The target is the Mur ligase domain-containing protein from Buchnera aphidicola.

Target sequence: MNTINIKTHNFFKKKSFNNIHFIGIGGSGMNGIALILLQLGYKISGSDILKTEITKKLIKLGAIVYFNHSKKNIKNIDLIVISSSISLNNEEIIEGKKKKFLYY

Starting minibinder: MSEGKGEVPPLILDVDFEKIEERFGSEDAIVEELARRYREAVREAEREINAVPDEEAEDFGRFMYELYKLARSLQ

Modelled complex:
Amino acid sequence: MNTINIKTHNFFKKKSFNNIHFIGIGGSGMNGIALILLQLGYKISGSDILKTEITKKLIKLGAIVYFNHSKKNIKNIDLIVISSSISLNNEEIIEGKKKKFLYY
Amino acid sequence: MSEGKGEVPPLILDVDFEKIEERFGSEDAIVEELARRYREAVREAEREINAVPDEEAEDFGRFMYELYKLARSLQ
């Protein structure tokens, strides 16, 4: 276990944030966080347009990485984390919010 | 539309750490902004009937910022 506070780590498990999706997962502010969470045992998925050595590493460690932005990428997700510069017109963001409009 | 209890909407968290760090000059201020975004994400997803406790939101903000700092230190 790294130096992350154990109370904070239990917080995510208590809230059942088991499936975490990163839009822009290969970005400099996102890829390291995704790697840490993956190693802590969370189910990590993400999307990015660019195939890089970082995204290959994420896949090798067990993440599911999509090299597009598609509403089909959003299934059984508890938390979506968005990188900077992601447009509100992104299909994954729209799909994550879709249930709110349909039930209203 | 069905009122079914199928899929629960995910929390959607917009965390641009670089911009947050640029705008907020202390770790406590950064954690407070992350806590604010967590409360907003919970409200938008309609996951909680009651208001999010301050301690819960602060714990989330500190966890996320610690993750970010750790990730930066490993690069």
């Amino acid at each position: 276990m790294n130096t992350i506070n154990i109370k904070t780590h239990n917080f995510f498990k208590k809230k059942s944030f088991n499936n975490i999706h990163f839009i822009g997962i290969g970005g400099s502010g996102m890829n390291g966080i995704a790697l840490i969470l993956l190693q802590l045992g969370y189910k990590i998925s993400g999307s990015d347009i660019l195939k890089t050595e970082i995204t290959k590493k994420l896949i090798k460690l067990g993440a599911i990485v999509y090299f597009n932005h598609s509403k089909k990428n959003i299934k059984n997700i508890d938390l979506i984390v968005i990188s900077s510069s992601i447009s509100l017109n992104n299909e994954e963001i729209i799909e994550g919010k879709k249930k709110k409009f349909l039930y209203y | 539309m069905s009122e079914g209890k199928g899929e629960v909407p995910p929390l959607i968290l917009d965390v641009d750490f670089e911009k947050i760090e640029e705008r907020f000059g202390s770790e406590d201020a950064i954690v407070e902004e992350l806590a604010r975004r967590y409360r907003e994400a919970v409200r938008e997803a309609e996951r909680e009937i009651n208001a999010v406790p301050d301690e819960e939101a602060e714990d989330f903000g500190r966890f996320m910022y610690e993750l970010y700092k750790l990730a930066r230190s490993l690069q």

Every structure and binding outcome described here is a computational prediction, not a measurement.

## Variant 1: positions 4 and 60

Q: What does G4→K/F60→I do to the starting binder?

A: Predicted affinity is about the same, so the starting design remains the current lead. Binder loop position 4 has no lasting contact either way. In helix 3, isoleucine meets target F11 and F12 as phenylalanine does, suggesting that this patch does not require an aromatic partner.

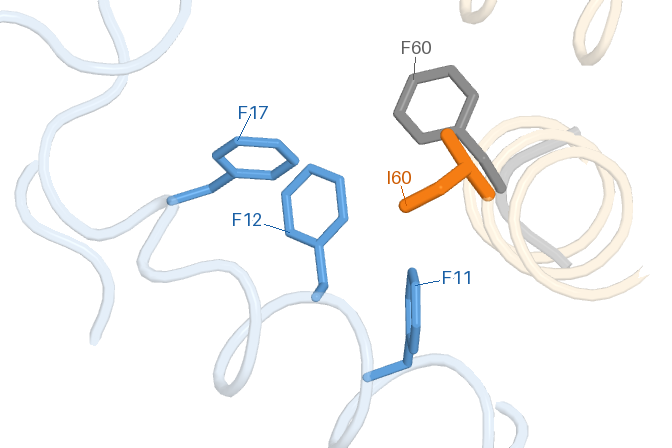
F60→I beside target F11, F12 and F17, with the old side chain gray, the new one orange and target residues blue. Only one of the repeated predictions is pictured each time, with dashes for its possible hydrogen bonds; the discussion ignores those that don't recur across predictions.

## Variant 2: positions 1 and 20

Q: How does M1→H/I20→L fare?

A: It roughly ties with the current lead and is not kept. Histidine at the binder's N-terminus finds target Y103, where methionine has no stable partner, but brings no evident benefit. Neither side chain at position 20, in helix 1, engages the target.

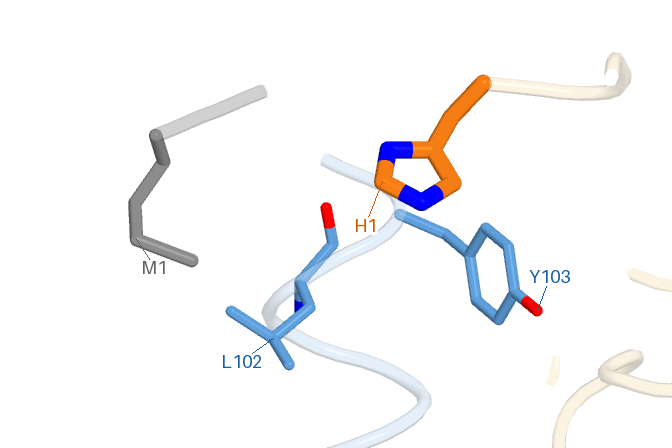
M1→H near target L102 and Y103, with the old binder overlaid on the new pose.

## Variant 3: positions 12 and 67

Q: What happens with I12→T/L67→V?

A: The variant is predicted to bind worse and is dropped. In binder strand 1, I12 lies against target I80, I82, G96 and K97, while the smaller, polar threonine keeps only the isoleucines. In helix 3, valine loses leucine's reach to target I4. Either loss of packing could be responsible.

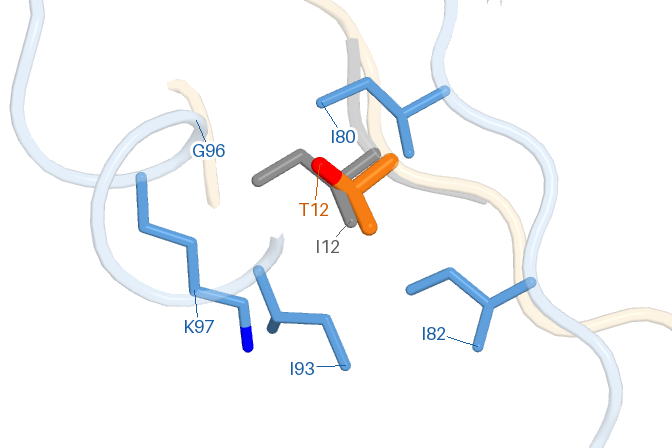
I12→T among target I80, I82, I93, G96 and K97.

## Variant 4: positions 1 and 55

Q: Where does M1→R/E55→Y land?

A: It is about level by the score, and the current lead stays. Binder position 1 remains unengaged. In helix 3, tyrosine gives up E55's salt bridge to target K7 and finds no replacement, so that charge pair appears dispensable.

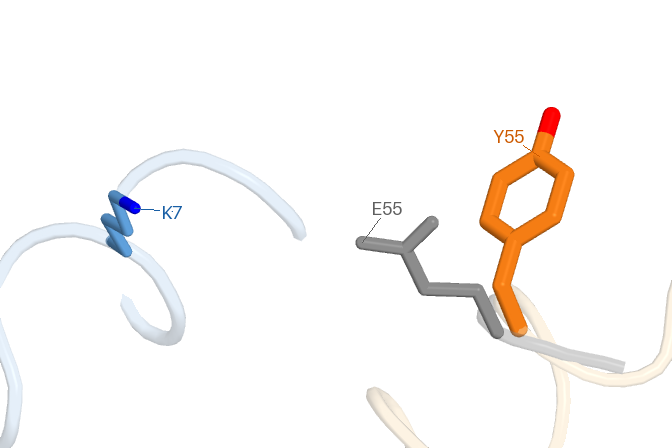
E55→Y with target K7.

## Variant 5: positions 3 and 67

Q: What is the effect of E3→M/L67→Q?

A: Predicted affinity decreases sharply, and the swaps are discarded. The variant cannot be placed reliably on the target, so its contacts are unknown. In the current lead, loop residue E3 has no regular partner, whereas L67 nestles among target I4, I33, I36 and L37. A polar amide in that oily patch is the likelier cause, though neither swap is tested alone.

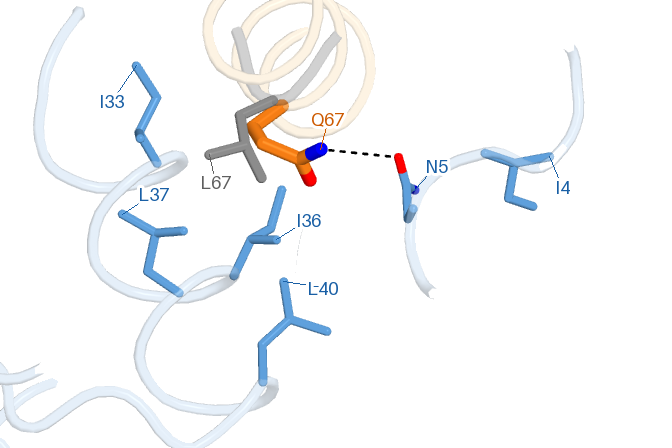
L67→Q with target I4, I33, I36, L37 and L40.

## Variant 6: positions 15 and 46

Q: How does V15→A/E46→G compare?

A: Predicted affinity increases, and this variant becomes the current lead. Just past binder strand 1, V15 only grazes target M30, V81 and I82, but A15 forms a backbone hydrogen bond with I82. The smaller side chain may let the backbones approach and extend their pairing.

Binder D16 also gains target S83, and binder F60 gains target F17 and L79, while binder I12 loses target I82. Loop position 46 stays out of the interface, although glycine could contribute indirectly.

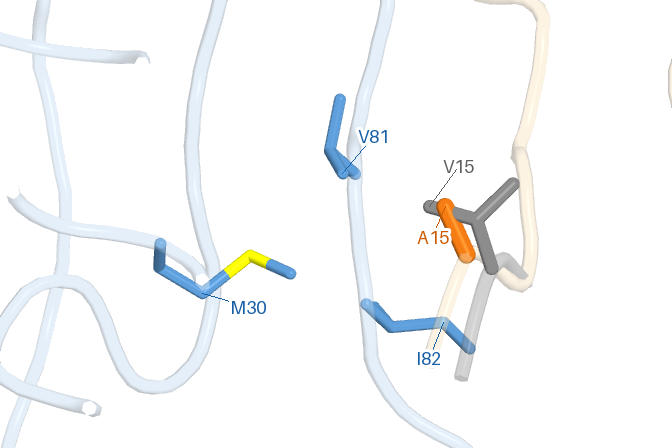
V15→A beside target M30, V81 and I82.

## Variant 7: positions 14 and 63

Q: What comes of D14→I/F63→Y?

A: Predicted binding hardly changes, and neither swap is kept. In strand 1, isoleucine loses D14's hydrogen bond to the backbone of target S84 and merely brushes target I82. In helix 3, tyrosine keeps target H9 and F12 but trades I4, T8 and L37 for I6 and F11. This surface seems to accommodate either ring.

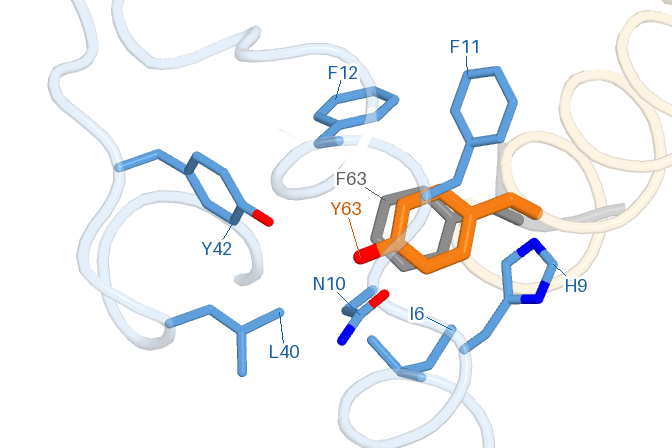
F63→Y among target residues including I6, H9, F11 and F12.

## Variant 8: positions 11 and 47

Q: How does the binder respond to L11→M/R47→V?

A: The variant is inferior by the score and is set aside. In strand 1, methionine retains leucine's contact with target F17 and its backbone bonds to target D78 and I80. Loop position 47 loses only a faint touch on target Y103. The contacts do not explain the decline.

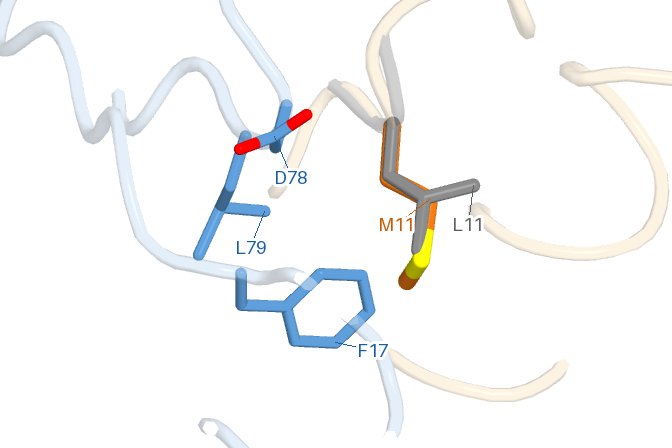
L11→M beside target F17, D78 and L79.

## Variant 9: positions 12 and 59

Q: What does I12→V/D59→N do?

A: Predicted affinity holds about steady, so the current lead stands. Valine preserves the contacts with target I80, G96 and K97, plausibly because it is nonpolar and beta-branched like isoleucine. In helix 3, asparagine rests on target T8 and F11 as aspartate does, suggesting that the charge is unnecessary.

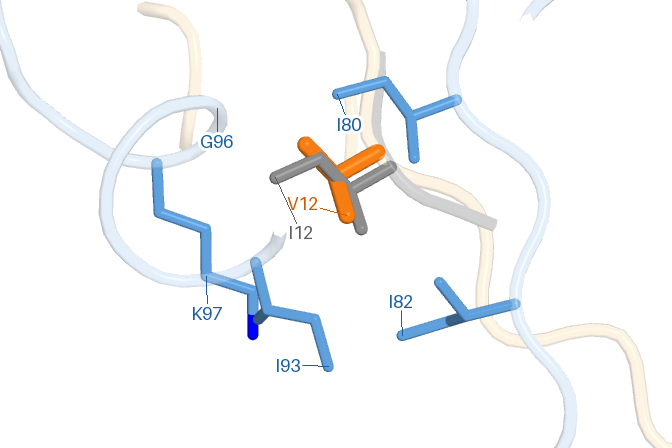
I12→V among target I80, I82, I93, G96 and K97.

## Variant 10: positions 8 and 13

Q: What happens with V8→E/L13→I?

A: The variant is predicted to bind far better and takes over as the current lead. In the binder's opening loop, V8 only skims target I77 and Y103, whereas E8 settles against Y103. In strand 1, I13 keeps the backbone bonds to target I80 and I82 and adds packing against target L79.

Nearby, binder P9, D14 and D16 gain contacts with target Y104, S83 and the S84 backbone, respectively, although binder F60 loses target F11 and F17. Isoleucine's preference for strands may steady the pairing, but the two swaps' contributions cannot be separated.

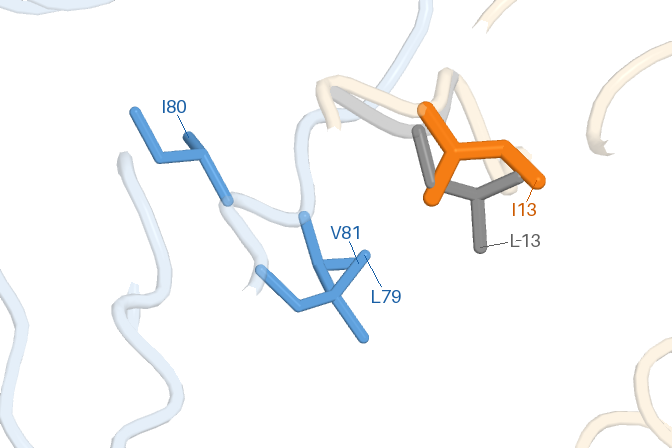
L13→I beside target L79, I80 and V81.

## Variant 11: positions 12 and 47

Q: How does I12→M/R47→A fare?

A: It is far inferior by the score and is dropped. Methionine adds target I82 and I93 to isoleucine's partners, while alanine loses R47's glancing contacts with target D78 and Y104. The binder's opening loop also lets go of target Y103 and Y104. The longer, unbranched methionine may disturb the strand's fit, but R47 could matter too, since both variants that replace it fall behind.

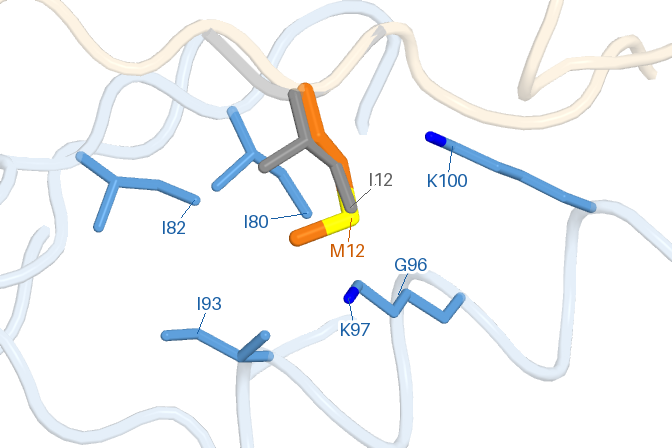
I12→M among target I80, I82, I93, G96, K97 and K100.

## Variant 12: positions 3 and 70

Q: Where does E3→R/L70→E land?

A: It is predicted to bind about equally well and is not adopted. Binder position 3 remains without a partner. In helix 3, L70 touches target M1, I4 and I36, while glutamate keeps I36 and hydrogen-bonds to target T3. The polar bond may offset the lost packing.

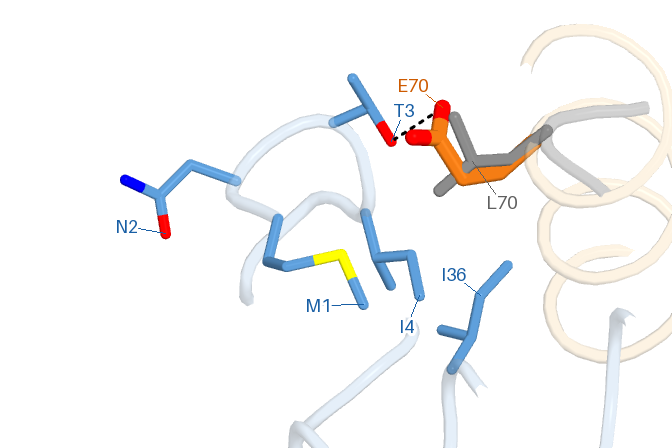
L70→E near target M1, N2, T3, I4 and I36.

## Variant 13: positions 50 and 70

Q: What about N50→D/L70→E?

A: Predicted affinity is again essentially unchanged, leaving the current lead in place. Binder loop position 50 makes no lasting contact in either form. E70 repeats its trade of target M1 and I4 for a bond to T3, which supports the idea that this site tolerates a charge.

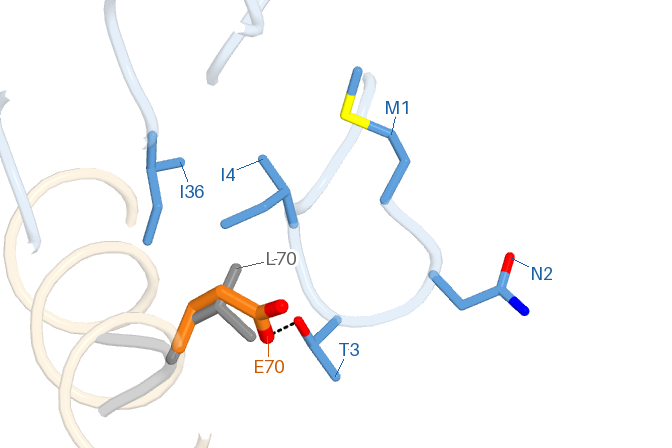
L70→E in this variant, with target M1, N2, T3, I4 and I36.

## Variant 14: positions 10 and 16

Q: What is the effect of P10→D/D16→A?

A: Predicted affinity decreases steeply, and the variant is discarded. No dependable binding arrangement emerges, so only the old contacts on either side of strand 1 offer clues. Binder P10 sits against target I77, I80, G96 and K99, a largely nonpolar site that probably suits aspartate poorly. Binder D16 hydrogen-bonds to target S84, which an alanine side chain cannot do. Either swap, or both, could be responsible.

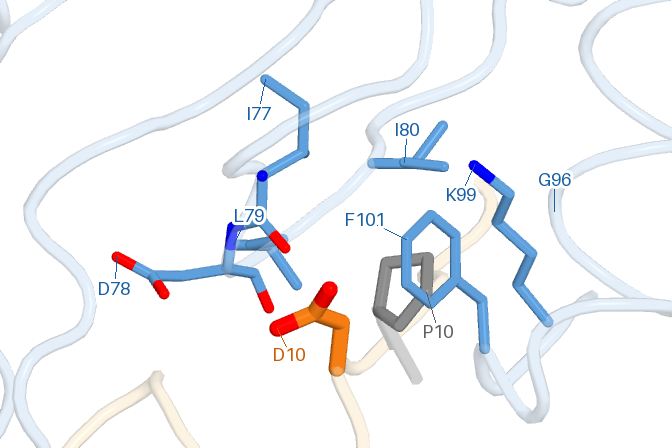
P10→D with target residues including I77, I80, G96 and K99.

## Variant 15: positions 11 and 12

Q: How does L11→V/I12→A compare?

A: The variant is predicted to bind much worse and is not kept. V11 preserves the backbone pairing and the contact with target F17, and adds target L79. A12 retains target K97 but loses I80 and G96, and the binder's opening loop loses its salt bridge to target K99. An underfilled site at position 12 is a plausible cause, though V11 may contribute.

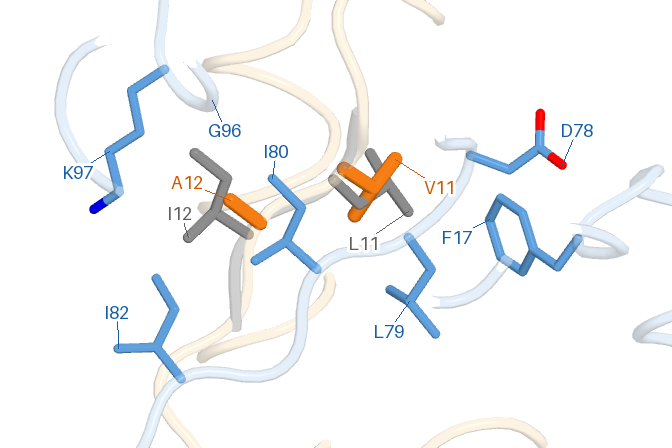
L11→V/I12→A beside target F17, D78, L79, I80, I82, G96 and K97.

## Variant 16: positions 7 and 19

Q: What comes of E7→G/K19→E?

A: By the score it is far inferior, so the current lead stays. Glycine removes loop residue E7's salt bridge to target K99 and hydrogen bond to the target N76 backbone, and binder E8 slips off target Y103. In helix 1, K19 rests on target S84, which glutamate scarcely reaches. A loosened loop could explain the drop, as could a new negative charge near binder D14 and D16.

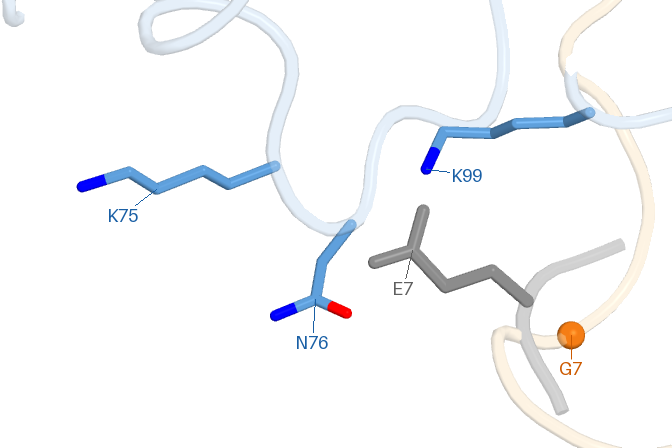
E7→G near target K75, N76 and K99.

## The resulting design

The best design overall is variant 10, which carries V8→E/L13→I/V15→A/E46→G. It is predicted to bind far better than the start, with a confidently modelled interface.

Final sequence: MSEGKGEEPPLIIDADFEKIEERFGSEDAIVEELARRYREAVREAGREINAVPDEEAEDFGRFMYELYKLARSLQ

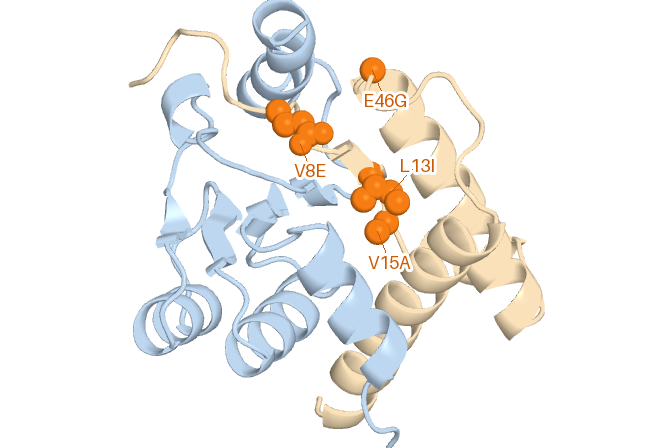
The final complex, with the target pale blue, the binder pale orange and side chains that differ from the start as orange spheres.

## What this target wants

The predictions favor a binder strand that pairs backbone to backbone with target D78, I80 and I82. Because swaps come in pairs, individual preferences are inferred: leucine at binder position 11, isoleucine or valine at 12, isoleucine at 13 and a small alanine at 15.

They also favor anchors at both ends of that strand. At one end, an acidic binder E7 pairs with target K99, binder E8 and P9 cover target Y103, and binder P10 sits against target I77 and I80. At the other, binder D16 hydrogen-bonds to target S84, with binder K19 alongside.

On helix 3, the favored pattern is leucine at 67 against target I33, I36 and L37, a hydrophobic side chain at binder position 60 and an aromatic ring at 63. Binder positions 55, 59 and 70 are more forgiving.

The predictions argue against polar replacements at binder positions 10 and 67, against alanine, threonine or methionine at 12, and against removing E7 or D16. Replacing K19 or R47 also calls for caution.